Student: What does the starting design look like, and how does it sit?

Target, a Bacteroidaceae discoidin domain-containing protein: MLKISKSAERKKENVLLTNAKDWIFTFMEGVENPESNSVAGTGSSDVATNGIPFWLTVDLKTVKTLTGIQTRHWGAGYAPTKVEIFTSEDGEKWVSIGQWTTKGGTQTITFEESVKTRYLKYQMITVPGRVDITRFYIYSWE

Starting minibinder, 81 residues: SPEELEALIAEDRAELRRLKREIKRLRAEIAAAGVPHPSDAPPGSESSERFAELFQAEPAYDFASARVARRKRRLEEARQQ

In silico complex, binder last:
């Protein structure tokens, strides 16, 4: 029996999302350089505080099936050691998907299960005397 | 077509080489200037401009690298048909 596909199905894969400039990043009030888009790849400086755990949210504009994130920091001494990640259906009510103990200037978090969401929140819990974010990369199953 | 994917990969690899050189240069210049952290760079200074360039070049490198990886997988799939 001959099988004819009207369109070739692309094999899904875990990919770094490269359209971060289309998203809306919102930072906790009081961070340094909140207008910097360095996390999206267009900014001129890091987003930082002096010893105060901070959060950011991102509106991806569409629902994505997320598998994890990678954050980058100026170095291990500028990075959180514990974080919490949340999702939301409306950008206002947040549901935790877990907490992670982290280390290093490049921190990769792989979710235990992929999550379908448009909104993501990243909350630092434990931070050093100066903490920053220079990149916020998001991975999706597409 | 495999030929189109090969051409796109070659373009991306050239861009990756350029960006890698630029990132290496910027990091060396920042280190030589003795400004160890972005928040220590005075606004409008040469160091501030170097950090800004670095913060733009590194994501460009990472995104191009991801695109090459995806295109290589697509090329392999195309060659198996």
């Amino acid at each position: 029996m001959l099988k004819i596909s009207k369109s070739a199905e692309r094999k899904k894969e875990n990919v770094l999302l490269t359209n971060a400039k289309d998203w809306i990043f919102t930072f906790m009030e009081g961070v340094e350089n909140p207008e910097s888009n360095s996390v999206a790849g267009t900014g001129s400086s890091d987003v930082a505080t002096n010893g105060i755990p901070f959060w950011l949210t991102v509106d991806l504009k569409t629902v994505k099936t997320l598998t994890g994130i990678q954050t980058r920091h100026w170095g291990a001494g500028y990075a959180p050691t514990k974080v919490e990640i949340f999702t939301s259906e409306d950008g206002e009510k947040w549901v935790s998907i877990g907490q992670w103990t982290t280390k290093g200037g490049t921190q990769t978090i792989t979710f235990e299960e992929s999550v379908k969401t448009r909104y993501l929140k990243y909350q630092m819990i434990t931070v050093p005397g100066r903490v920053d974010i220079t990149r916020f990369y998001i991975y999706s199953w597409e | 077509s495999p030929e189109e994917l090969e051409a796109l990969i070659a373009e991306d690899r050239a861009e990756l080489r350029r960006l890698k050189r630029e990132i290496k240069r910027l990091r060396a210049e920042i280190a030589a200037a003795g400004v160890p952290h972005p928040s220590d760079a005075p606004p409008g200074s040469e160091s501030s401009e170097r950090f800004a360039e670095l913060f733009q070049a590194e994501p460009a490198y990472d995104f191009a690298s991801a695109r090459v990886a995806r295109r290589k997988r697509r090329l392999e799939e195309a060659r198996q048909q």

Tutor: A binder loop, Pro36 to Ser39, meets target Asp46, Trp74 and Arg130. The binder's second helix runs from that tryptophan past target Arg135, Arg72 and Tyr137 to Leu16 and Glu13. All structures and outcomes here are model predictions, untested by experiment.

Student: Claim: the candidate p.Glu58Ile + p.Asp62Gln binds better than the start. Agree?

Tutor: Disagree; predicted binding is far worse, with no reliable pose. Binder Glu58 and Asp62 form salt bridges with target Arg135 and Arg72, so removing both charges probably hurts.

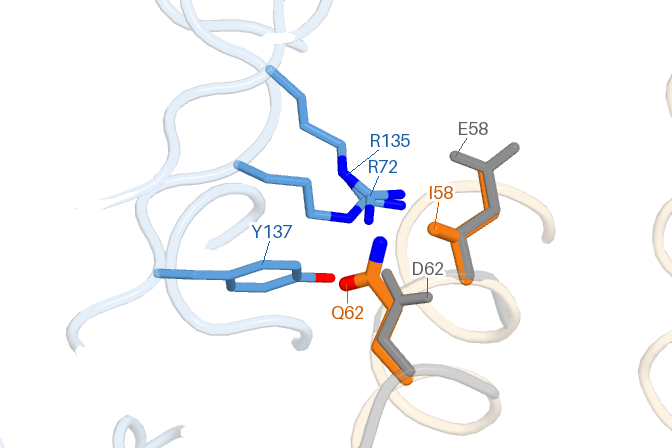
p.Glu58Ile + p.Asp62Gln, overlaid on the earlier pose near target Arg72, Arg135 and Tyr137, with old side chains gray, new ones orange and target residues blue. Only one of the repeated predictions is pictured each time, with dashes for its possible hydrogen bonds; a bond that most other predictions lack is treated as absent in the text.

Student: Up, down or flat after p.Phe55Leu + p.Glu77Ile?

Tutor: Down, the model says, and placement is uncertain. Binder Phe55 rests against target Ser44, Ser45, Trp74 and Thr134, which leucine may cover less well. Binder Glu77 only grazes target Lys11.

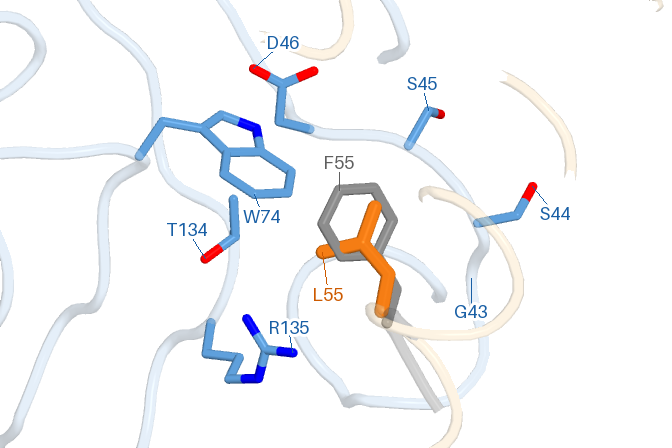
p.Phe55Leu near target Ser44, Trp74 and Thr134.

Student: Would you keep or drop p.Pro59Ala + p.Arg70Tyr?

Tutor: Drop it; predicted binding suffers. Alanine retains proline's packing on target Gly41 and Arg135, while tyrosine loses only faint contacts. That leaves the decline unexplained.

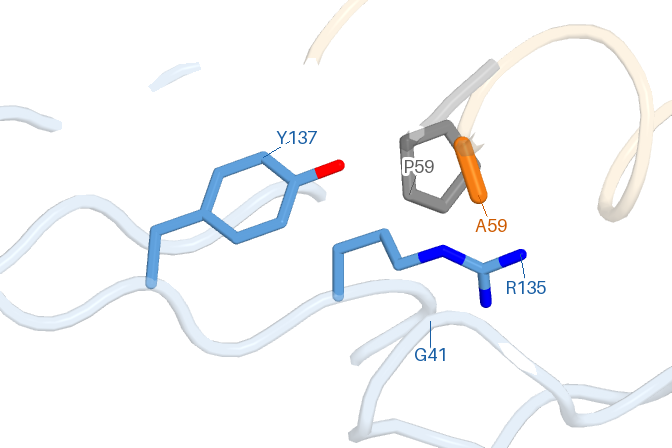
p.Pro59Ala near target Gly41 and Arg135.

Student: Might p.Glu58His + p.Ala66Glu bind more poorly?

Tutor: Yes, much poorer binding is expected, without a dependable pose. Histidine cannot reproduce the salt bridge to target Arg135, and glutamate brings charge where alanine meets hydrophobic target Leu16. Either could matter.

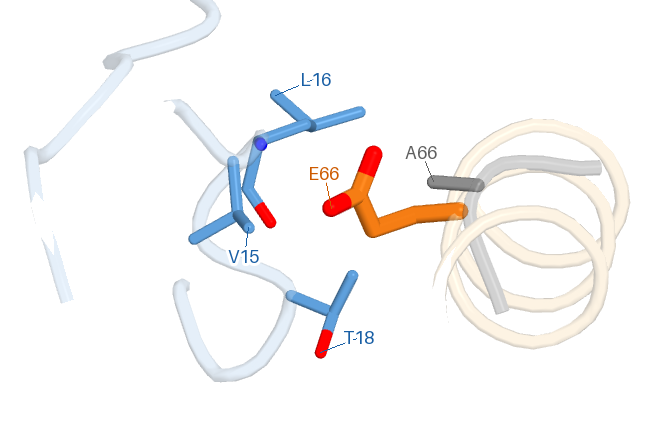
p.Ala66Glu, overlaid on the earlier pose near target Leu16.

Student: Does p.Phe51Leu + p.Gln56Phe compromise binding?

Tutor: No, it roughly matches the start in prediction, and the start stays. Leucine still packs against target Trp74. Position 56 loses its hydrogen bond to the backbone of target Thr42, perhaps offset by one that binder His37 gains to target Arg130.

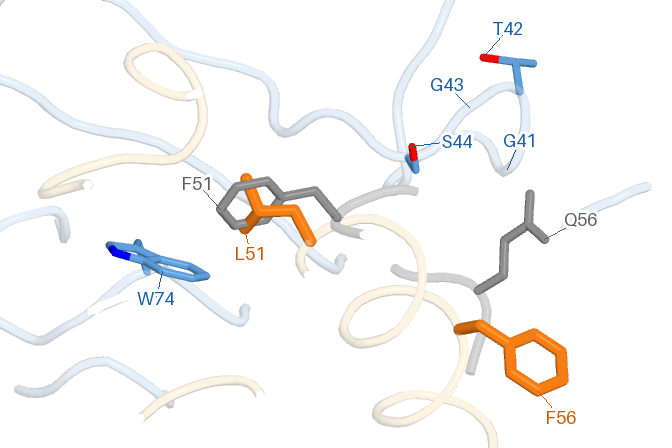
p.Phe51Leu + p.Gln56Phe near target Thr42 and Trp74.

Student: Is p.Phe63Met + p.Arg73His beneficial, detrimental or neutral?

Tutor: Detrimental, as modelled. Methionine keeps phenylalanine's contacts with target Leu16, Thr18 and Tyr137, but histidine trades a salt bridge to target Glu13 for a presumably weaker hydrogen bond. Binder Pro38 and Ala52 also lose some packing.

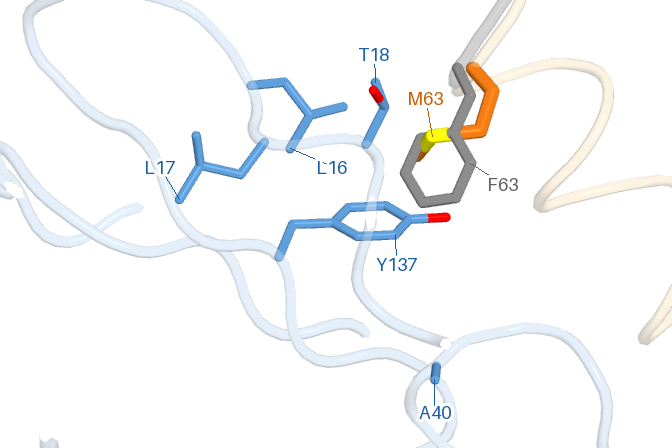
p.Phe63Met near target Leu16, Thr18 and Tyr137.

Student: Claim: p.Ala66Val + p.Arg70Phe beats the best design so far. Agree?

Tutor: Disagree; computed binding is worse and the pose unresolved. Branched valine suits helices less than alanine and may crowd target Leu16, while phenylalanine removes a positive charge near target Glu13.

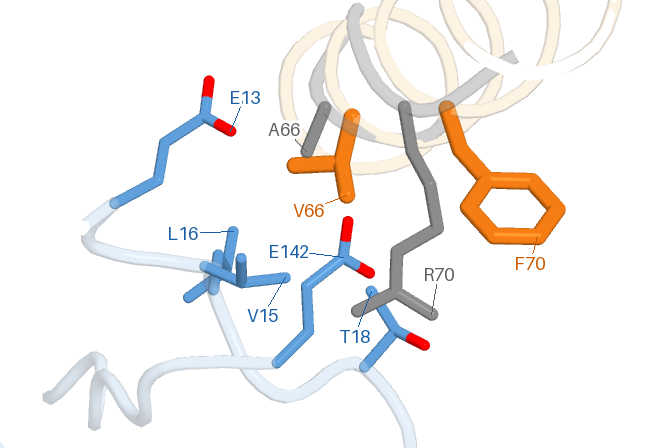
p.Ala66Val + p.Arg70Phe near target Glu13 and Leu16.

Student: Up, down or flat for p.Phe55Tyr + p.Gln56Lys?

Tutor: Down, by prediction. Tyrosine keeps most of phenylalanine's contacts but leaves target Trp74. Lysine loses the hydrogen bond to target Thr42 and brings positive charge near target Arg135, a possible repulsion.

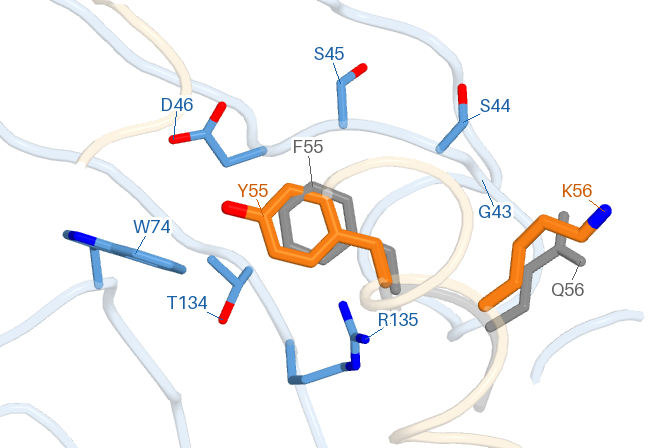
p.Phe55Tyr + p.Gln56Lys near target Trp74 and Arg135.

Student: Keep or drop p.His37Leu + p.Arg70Ile?

Tutor: Drop it; predicted binding falls sharply, with no trustworthy pose. Binder His37 hydrogen-bonds to target Asp46 and Asp132, which leucine's side chain cannot do. That seems likelier to matter than the faint contacts of binder Arg70.

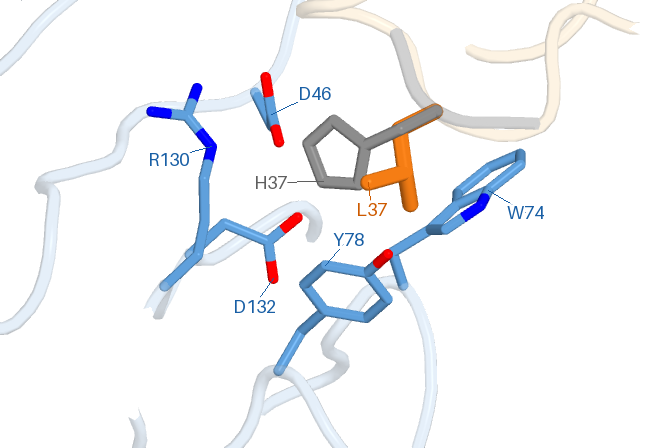
p.His37Leu, overlaid on the earlier pose near target Asp46 and Asp132.

Student: Might p.Pro38Glu + p.Glu77Asp weaken binding?

Tutor: Yes, greatly, in the model, which finds no convincing placement. Binder Pro38 packs against target Asp46 and Trp74; glutamate could loosen the loop and repel that aspartate. Position 77 merely shortens a peripheral acid.

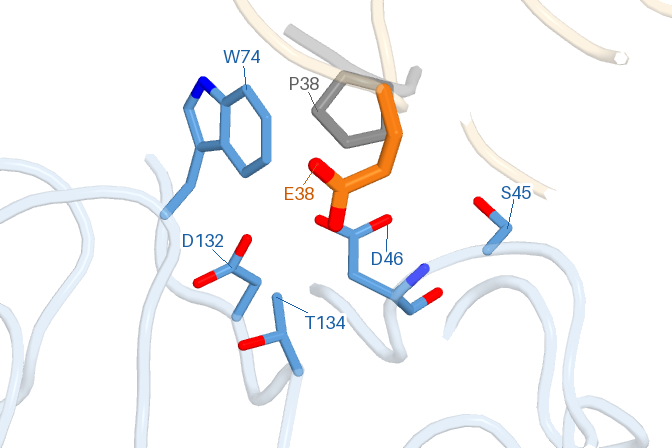
p.Pro38Glu, overlaid on the earlier pose near target Asp46 and Trp74.

Student: Does p.Ala52Ile + p.Gln56Ile compromise binding?

Tutor: Yes, severely, in prediction, and the pose is uncertain. Binder Ala52 sits against target Ser44, where isoleucine may be too bulky. The bond from binder Gln56 to target Thr42 would go too, though an earlier candidate tolerates that.

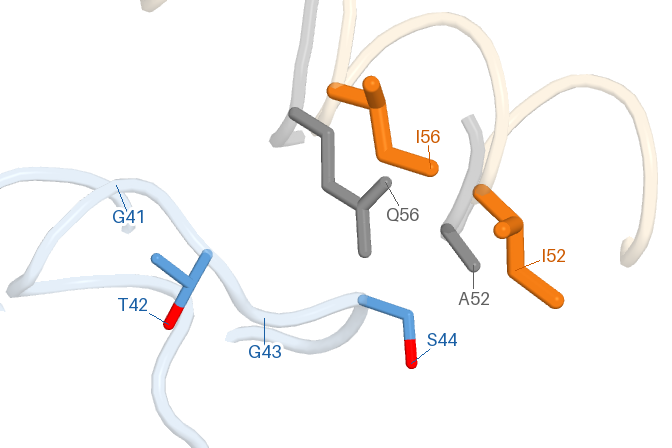
p.Ala52Ile + p.Gln56Ile near target Thr42 and Ser44.

Student: Choose a label for p.Phe55His + p.Arg73Tyr: beneficial, detrimental or neutral.

Tutor: Detrimental, as computed. The smaller, more polar histidine loses target Ser45, Trp74 and Thr134. Tyrosine hydrogen-bonds to the backbone of target Lys11 but gives up the salt bridge to target Glu13. Both losses may contribute.

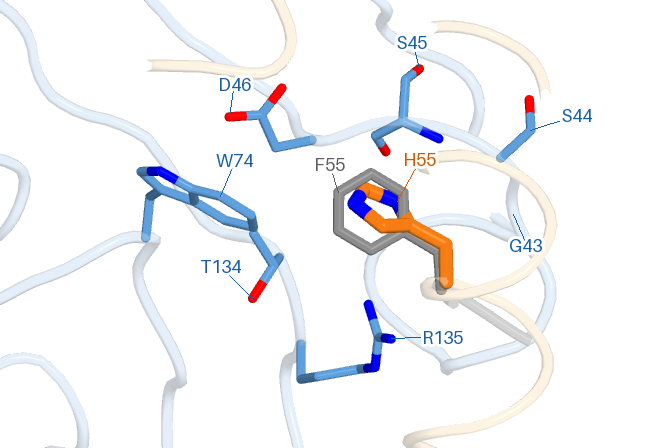
p.Phe55His near target Ser45, Trp74 and Thr134.

Student: Claim: p.Ser47Asp + p.Pro59Asp binds better. Agree?

Tutor: Agree, far better by prediction, so both replacements carry forward. Where proline only packs, binder Asp59 forms salt bridges with target Arg72 and Arg135 and hydrogen-bonds to target Tyr137. Position 47 has no steady contact before or after, so Asp59 is the likelier cause, though it is not isolated.

The pose also shifts. Binder Arg27 and Ile30, on the first helix, reach target Trp74, while binder His37 leaves target Asp46, Trp74 and Asp132.

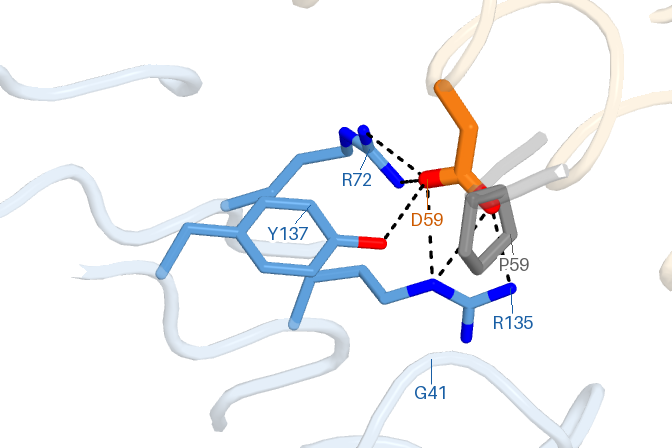
p.Pro59Asp near target Arg72, Arg135 and Tyr137.

Student: From that design, up, down or flat with p.Asp62Phe + p.Arg73Thr?

Tutor: Far down, as modelled. Phenylalanine packs on target Gln70 and Tyr137 but forfeits aspartate's hydrogen bond to Gln70 and salt bridge to target Arg72. Binder Arg73 now only brushes target Asn14, so the lost acid probably matters more.

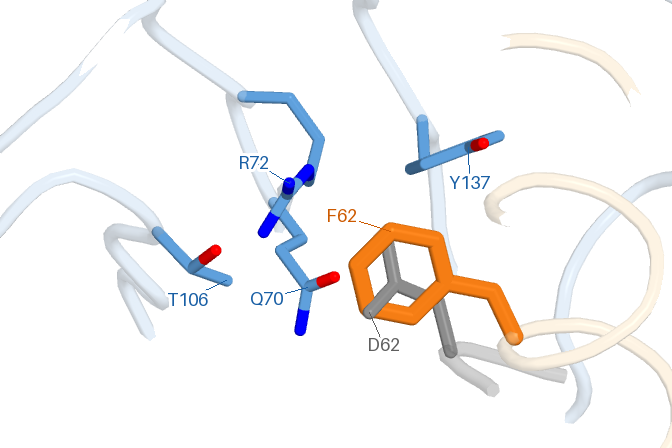
p.Asp62Phe near target Gln70, Arg72 and Tyr137.

Student: Would you keep p.Pro38Ile + p.Ser39Lys?

Tutor: Drop it; expected binding is far worse, with no credible pose. Binder Pro38 nestles against target Ser45, Asp46 and Trp74, and binder Ser39 hydrogen-bonds to target Asp46 and Arg130. Larger residues may disrupt this fit, and lysine could repel Arg130.

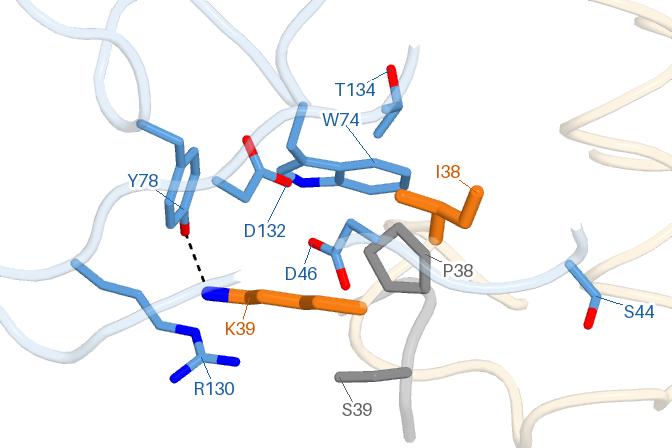
p.Pro38Ile + p.Ser39Lys near target Asp46, Trp74 and Arg130.

Student: Might p.His37Leu + p.Glu77Gln bind more poorly?

Tutor: Yes, poorer binding is expected. Leucine preserves histidine's packing on target Tyr78 and Arg130, with no hydrogen bonds to lose in this pose. Glutamine, however, gives up the salt bridge binder Glu77 now makes with target Lys11, a plausible cost.

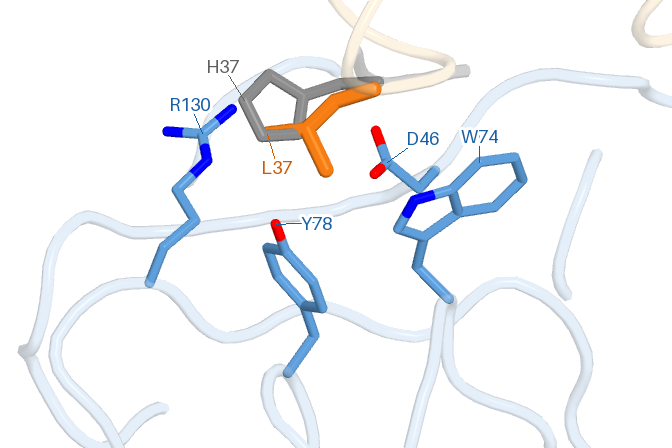
p.His37Leu near target Tyr78 and Arg130.

Student: Does p.Phe55Met + p.Arg74Lys compromise the best design so far?

Tutor: Yes, predicted binding is much weaker and placement doubtful. Flexible methionine may not replace the ring's broad packing between target Ser44 and Arg135. Lysine keeps the charge of binder Arg74 but might not reach its partner, target Glu13.

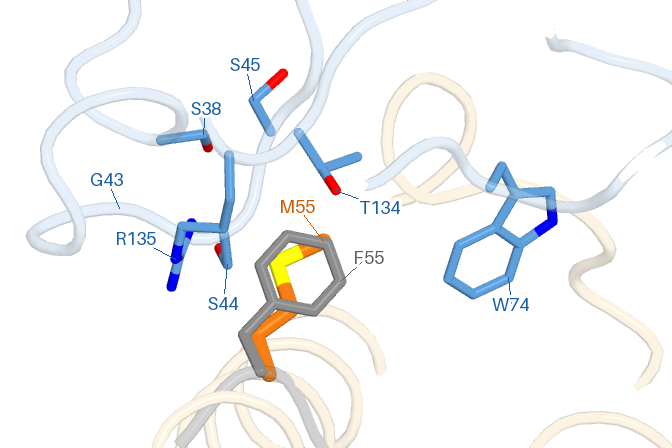
p.Phe55Met near target Ser44, Trp74 and Arg135.

Student: Beneficial, detrimental or neutral: p.Phe63Asn + p.Arg74Ser?

Tutor: Strongly detrimental in the model, with no settled pose. Small, polar asparagine probably covers target Leu16, Thr18 and Tyr137 less well than phenylalanine, and serine cannot form the salt bridge to target Glu13.

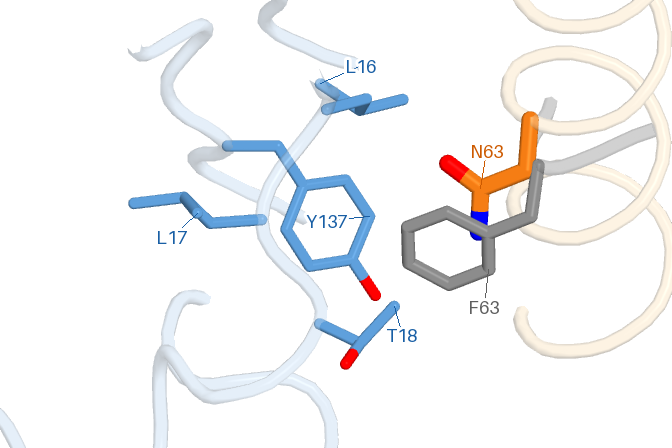
p.Phe63Asn, overlaid on the earlier pose near target Leu16, Thr18 and Tyr137.

Student: Claim: p.Ser48Gln + p.Glu58Gln improves on the best design so far. Agree?

Tutor: Agree; predicted binding is better, and both replacements stay. Binder Gln58 swaps glutamate's salt bridge with target Arg72 for a hydrogen bond, keeping its packing and backbone bond. Position 48 still only skims target Ser44. Perhaps binder Asp59 and Asp62 already supply enough charge, but the contacts don't clearly explain the gain.

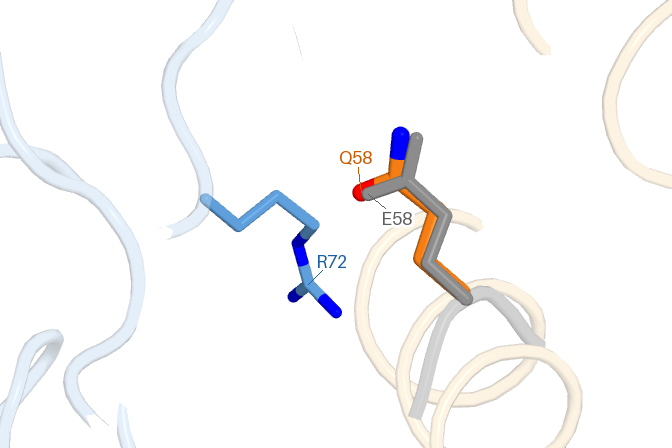
p.Glu58Gln near target Arg72.

Student: Which design is best overall?

Tutor: The one carrying p.Ser47Asp + p.Ser48Gln + p.Glu58Gln + p.Pro59Asp. It is predicted to bind far better than the start, with a confidently modelled interface.

Final sequence: SPEELEALIAEDRAELRRLKREIKRLRAEIAAAGVPHPSDAPPGSEDQERFAELFQAQDAYDFASARVARRKRRLEEARQQ

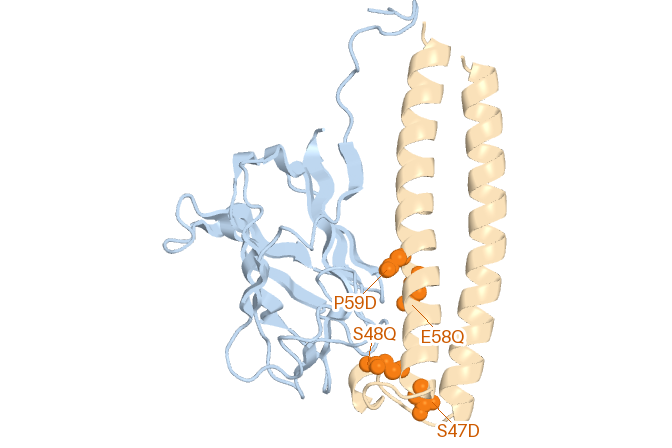
The final complex, with the target pale blue, the binder pale orange and side chains differing from the start as orange spheres.

Student: So what does this target want from a binder?

Tutor: The predictions favor aspartates at binder positions 59 and 62, facing the target's Arg72, Arg135 and Tyr137 patch, with neutral glutamine alongside at 58. They favor phenylalanine at 55, against target Ser44, Ser45 and Thr134, and at 63, against target Leu16 and Tyr137.

Binder Arg27, Ile30, Phe51 and Leu54 surround target Trp74, with leucine apparently acceptable at 51. Compact Pro38 and hydrogen-bonding Ser39 suit target Asp46, and binder Arg70 and Arg74 complement target Glu13.

The predictions argue against enlarging binder Ala52 or Ala66, disturbing the loop at 37 to 39, replacing Phe55, or removing the charge at 62. Because replacements always come in pairs, each single-position preference remains an inference.